Substitutions in a nanobody directed against MazF

The target was a bacterial MazF protein, from a family known as the toxins of toxin-antitoxin systems. The binder was a nanobody of 118 residues. Residues are numbered sequentially along each chain, without an antibody numbering scheme.

Target sequence: MSLPYHPKQGAIVICDFKGFVPPEMVKRRPAVIVSPRMRKREGLCTIVPLSTTPPKDIEAYHYKLFIDPVLPEPYNAEFHWVKADMVYTVSLDRLYLPFCGKDQGKRMYDKRIISRDDLVNIQQCILAGLGINA

Starting nanobody: QVQLVESGGGLVRPGGSLRLSCAASGSLLSNFVVGWYRQAPGKQRELVARIFPLGGTDYADSVKGRFTISRDNAKNAVYLQMNSLKPEDTAVYYCNAIKVGPDGEKYWGQGTQVTVSS

The site on MazF comprised a loop from D57 to H62, strand residues including Y63 and K64, a helical surface from N121 to A128, and the C-terminal tail ending in N133 and A134. All structures here were modeled, and every statement about binding is a prediction from those models, not a measurement.

In the starting complex, the nanobody's CDR1 met target A60 and N133, CDR2 reached the helix, the tail, H62 and Y63, and CDR3 touched the loop, A128 and the tail. Each mutant was made from the running best, initially the starting nanobody, and compared with it. All substitutions were in the nanobody.

1. The first mutant carried F52R in CDR2, where the phenylalanine had rested against Q124 and C125 of the target helix. The substitution was strongly favored by the calculation, and the mutant became the running best. R52 kept both helix contacts, lay against target A134, and hydrogen bonded to the backbones of target A60 and A134. Nearby, nanobody P53 gained contact with A134, while the backbones of L54 and G56 formed hydrogen bonds to target Q124. Arginine probably suited the position because its aliphatic stem could replace the ring's packing while its guanidinium group bridged the target's loop and tail.

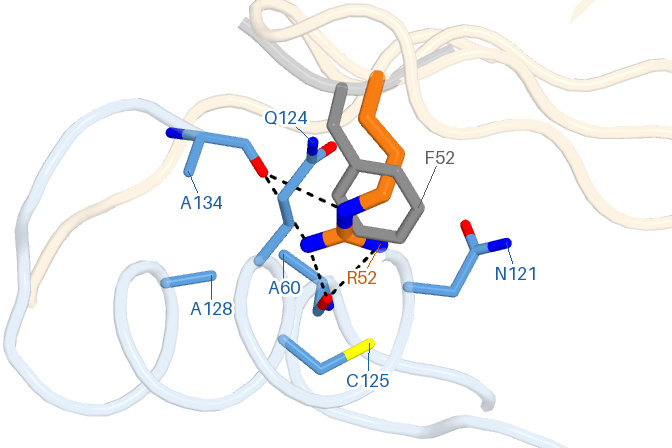
F52R is shown with the old side chain in gray, the new one in orange, and target residues including A60, Q124, C125 and A134 in blue. These views use one predicted model apiece and draw its polar contacts as dashes; the description keeps to bonds found in a majority of the models.

2. L54Q in CDR2 was combined with I98Y in CDR3. The leucine had packed against target Q124 and A134, with a backbone hydrogen bond to Q124, whereas the isoleucine had only grazed target I58, E59 and A60. The pair was predicted to be severely damaging and was discarded. No reliable complex emerged, so new contacts could not be assigned. Either a polar amide in the leucine's place or a bulky ring beside the target loop could have been responsible.

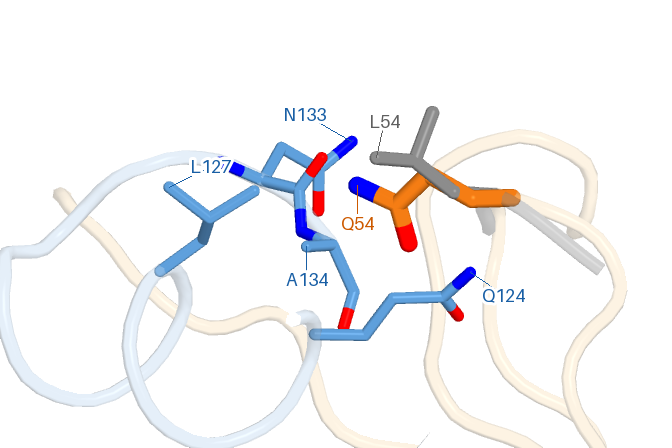
L54Q is shown near target Q124, L127, N133 and A134, with the mutant superimposed on the earlier design's pose.

3. The next mutant paired D58W in CDR2 with V100T in CDR3. The aspartate had touched target Y63, and the valine had lain against target A128, G131 and N133. Computed binding was essentially unchanged, and neither substitution was kept. W58 packed against target Y63 and K64 and hydrogen bonded to the K64 backbone, while T100 exchanged the valine's packing for a hydrogen bond to N133. Nanobody I98 settled against target I58, but R52 no longer packed on target A134, and nanobody D61 lost contact with target F79. Gains and losses may have canceled.

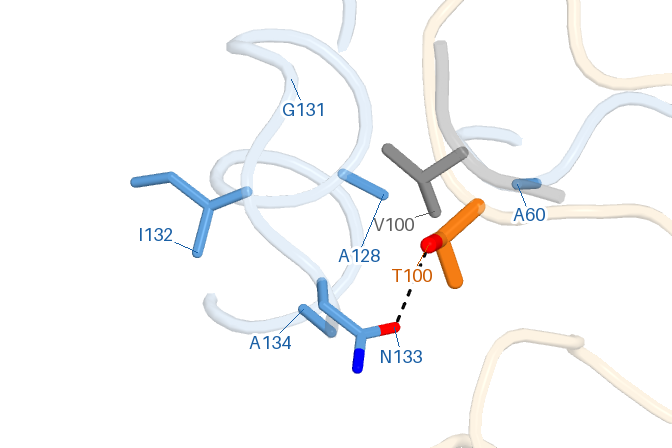
V100T is shown with target A60, A128 and the tail from G131 to A134.

4. L54V and G55S altered adjacent CDR2 residues, the leucine that lay against target Q124 and A134 and a glycine that brushed Q124. Together they were expected to reduce affinity sharply, and the running best was retained. The model gave no dependable binding arrangement. Valine is shorter than leucine and branches closer to the backbone, and serine is less flexible than glycine, so either might have disturbed the loop's fit.

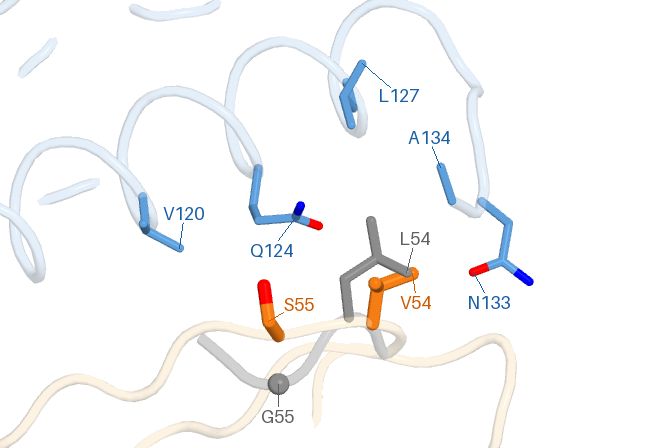
L54V and G55S are shown with target V120, Q124, L127, N133 and A134.

5. I98V removed one carbon from the CDR3 side chain that lightly touched target I58, E59 and A60. This substitution was computed to be unfavorable and was set aside. V98 made only a marginal contact with target N133, and nanobody K106 lost its hydrogen bond to the backbone of target I58. A salt bridge from nanobody D61 to target K64 and a backbone hydrogen bond from V100 to target N133 appeared, but apparently did not compensate. In this background, the smaller residue may have loosened the hold of CDR3 on the target loop.

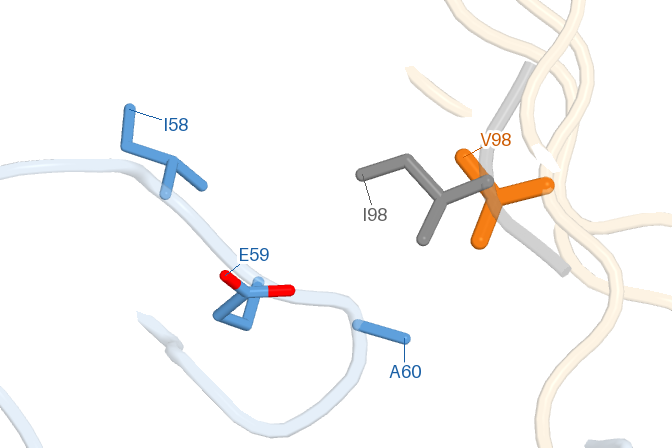
I98V is shown beside target I58, E59 and A60.

6. L54V was next combined with G104N, replacing the leucine against target Q124 and A134 and a CDR3 glycine at the fringe of target E59. The calculation heavily disfavored this mutant, which was dropped. Its position on the target could not be modeled with confidence. The substitution shared with mutant 4 cast suspicion on valine at position 54, although it was never tested alone.

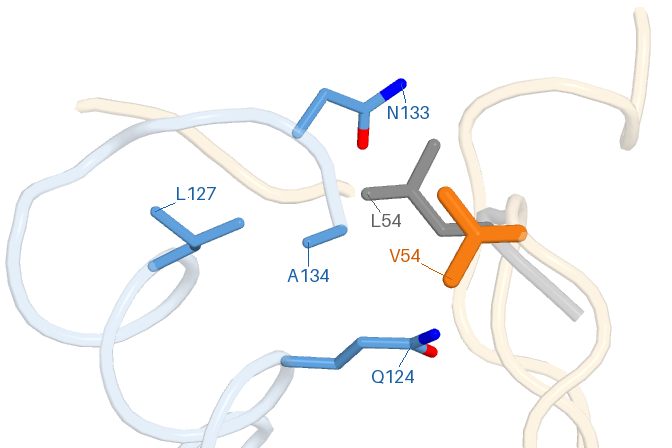
L54V is shown near target Q124, L127, N133 and A134, with the mutant overlaid on the earlier design's pose.

7. This mutant carried T57N in CDR2 and G104R in CDR3. The threonine's backbone had hydrogen bonded to target N121, and the glycine had skimmed target E59. Computed binding went down steeply, leaving the running best in place. R104 formed a salt bridge with E59, and nanobody V100 gained a backbone hydrogen bond to target N133. However, N57 lost the hydrogen bond to N121, R52 lost contact with target C125, and L54 lost both its packing and its hydrogen bond to target Q124. Weakened contact between CDR2 and the helix probably outweighed the new charge pair, whichever substitution caused it.

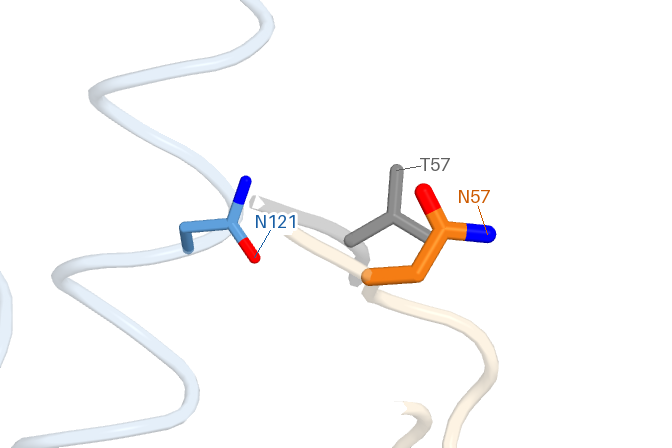
T57N is shown beside target N121.

8. N31P changed a CDR1 asparagine whose backbone hydrogen bonded to target N133 in the running best. Proline was predicted to be tolerated, without a clear gain, and was not adopted at this stage. The hydrogen bond disappeared, and P31 made only slight contact with N133. That bond therefore seemed to contribute little.

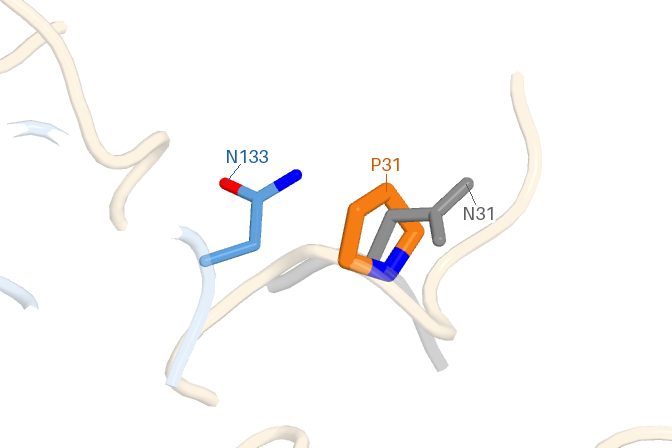
N31P is shown beside target N133.

9. T57I replaced the CDR2 threonine whose main chain bonded to target N121. The calculation neither favored nor disfavored the substitution, so threonine stayed. I57 preserved the hydrogen bond, suggesting that the hydroxyl group was dispensable. Threonine and isoleucine are both beta-branched, unlike the asparagine of mutant 7, and this shape may have helped to position the backbone.

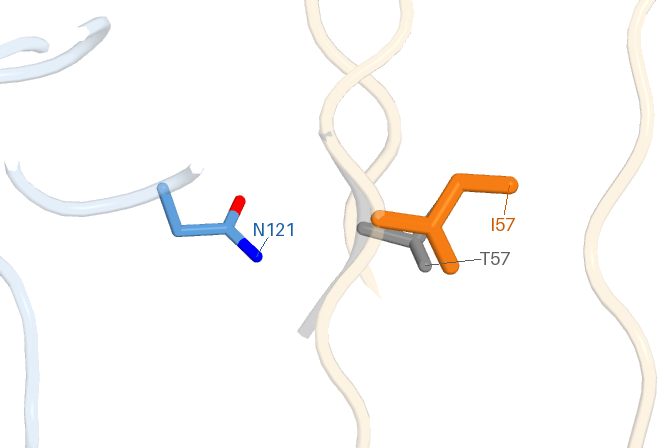
T57I is shown beside target N121.

10. L54K put a positive charge in place of the CDR2 leucine that contacted target Q124 and A134. It was expected to reduce affinity greatly and was not retained. K54 still packed against both residues and also reached target L127, but its backbone hydrogen bond to Q124 was gone. Nanobody R52 lost its packing and hydrogen bond to target A134 and bonded to the backbone of target H62 instead. Together with the glutamine and valine mutants, this single substitution suggested that leucine's particular size and nonpolar shape helped seat CDR2 between helix and tail.

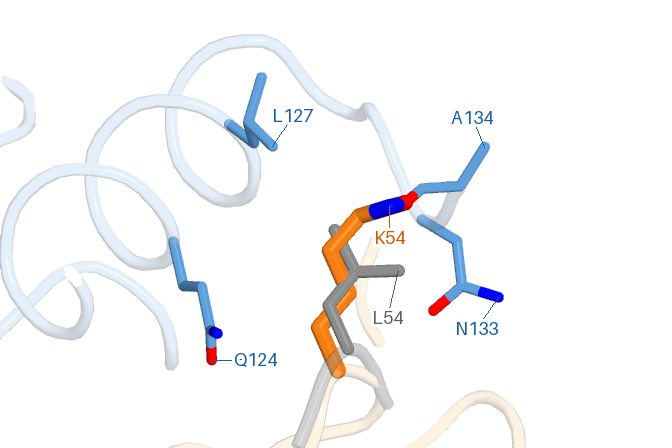
L54K is shown with target Q124, L127, N133 and A134.

11. G55P in CDR2 was paired with V100R in CDR3. The glycine had scarcely reached target Q124, while the valine had packed against target A128, G131 and N133. The combination was computed to be highly unfavorable and was abandoned. No credible docked structure was obtained. Proline may have distorted CDR2, or arginine may have been too large for the valine's place, but the effects could not be separated.

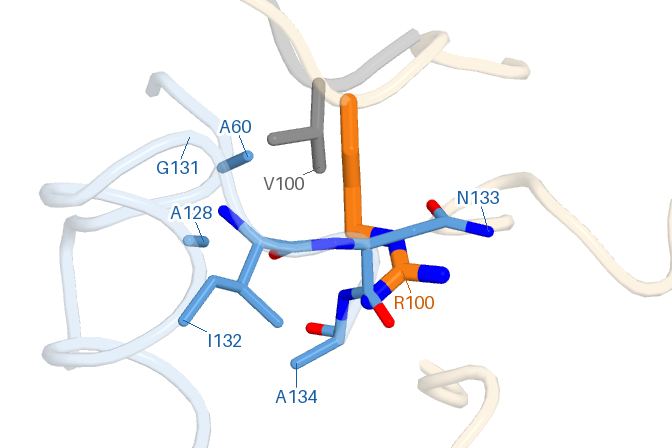
V100R is shown near target A60, A128 and G131 to A134, with the mutant placed on the earlier design's pose.

12. P53R and G56P both fell in CDR2. The proline had rested on target N133 and A134, and the glycine's backbone had hydrogen bonded to target Q124. This pair was predicted to be very damaging, and the running best stood. The modeled complex was too uncertain for contacts to be read. Removing one proline and introducing another could have reshaped the loop, and proline at position 56 would also have no backbone NH to donate.

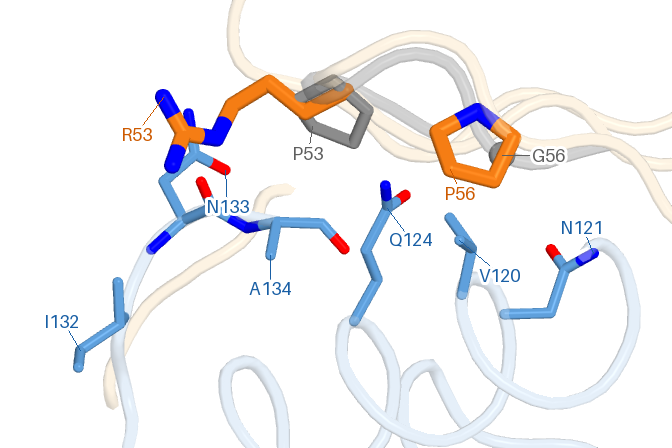
P53R and G56P are shown near target N121, Q124, N133 and A134, with the mutant superimposed on the earlier design's pose.

13. I98M introduced a longer, more flexible side chain where the CDR3 isoleucine grazed target I58, E59 and A60. Computed binding stayed about level, and methionine was not carried forward. M98 packed more fully against all three residues, but nanobody V100 gave up target G131 and N133 while gaining target Y61. Contact thus appeared to have been redistributed from the tail to the loop with no net benefit.

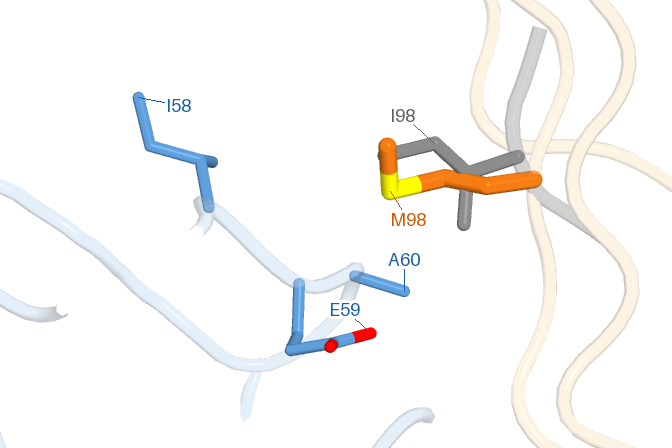
I98M is shown beside target I58, E59 and A60.

14. D58W was combined with G101S. The CDR2 aspartate had touched target Y63, whereas the CDR3 glycine had made no persistent contact with the target. The pair was expected to enhance affinity and became the running best. As in mutant 3, W58 lay against target Y63 and K64 and hydrogen bonded to the K64 backbone, while R52 lost its packing on target A134. S101 made no persistent contact either. The broad indole ring plausibly covered the strand better than aspartate did, but neither substitution was tested alone, and an indirect effect of serine on CDR3 remained possible.

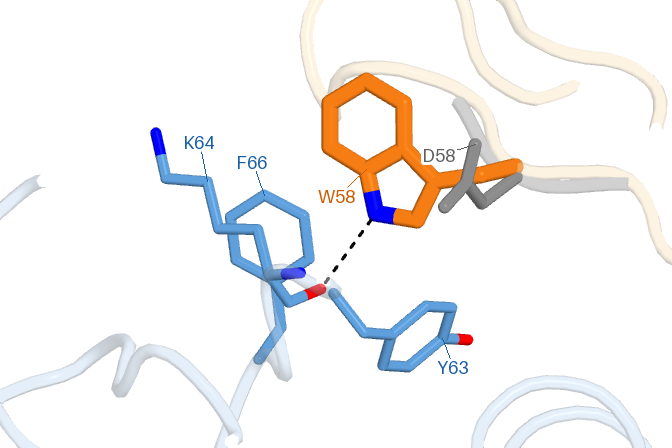
D58W is shown with target Y63, K64 and F66.

15. N31P and I98V were introduced together. In the new running best, the CDR1 asparagine made only faint contact with target N133, and the CDR3 isoleucine packed against target E59 and A60. Computed binding went up, and both substitutions were kept. P31 packed against N133 and V98 against A60. Nanobody V100 moved from target A128 and N133 to Y61, and K106 lost its hydrogen bond to the backbone of target I58. The contacts did not readily explain the gain. Since N31P alone had been neutral and I98V alone unfavorable, their effects probably depended on each other or on the substitutions from mutant 14.

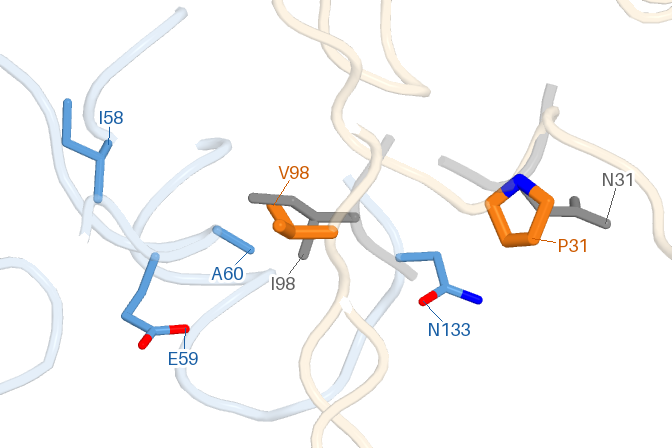
I98V and N31P are shown with target I58, E59, A60 and N133.

Mutant 15 was the best design overall, carrying N31P, F52R, D58W, V98 in place of I98, and G101S. It was strongly favored by the calculation over the starting nanobody, and its interface was modeled with confidence.

Final nanobody: QVQLVESGGGLVRPGGSLRLSCAASGSLLSPFVVGWYRQAPGKQRELVARIRPLGGTWYADSVKGRFTISRDNAKNAVYLQMNSLKPEDTAVYYCNAVKVSPDGEKYWGQGTQVTVSS

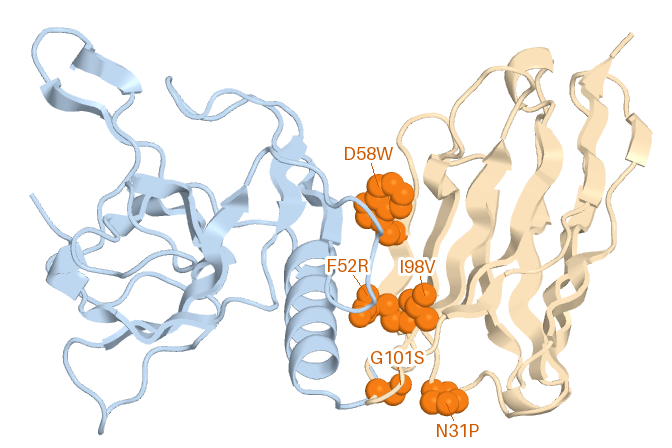
The final complex is shown with the target in pale blue, the nanobody in pale orange, and the side chains that differ from the start as orange spheres.

Against this site, the predictions favored an interface carried chiefly by CDR2. The clearest preference was for arginine at nanobody position 52, packing on the target helix while bonding to the backbones of A60 and A134. The best models kept leucine at 54, with P53, G55 and G56 around it, and backbone hydrogen bonds from positions 54, 56 and 57 to target Q124 and N121. Either threonine or isoleucine served at 57. Tryptophan at 58 covered target Y63 and K64, although it was favored only in company with S101.

Around this core, nanobody R50 bonded to the backbone of the target loop, and K106 paired with target E59. Compact nonpolar residues completed the final interface, with P31 against target N133, V33 and V98 against A60, and V100 against Y61, though the value of P31 and V98 depended on context. The predictions argued against replacing L54, reshaping the backbone from positions 53 to 56, or adding a salt bridge elsewhere at the expense of contact with the target helix.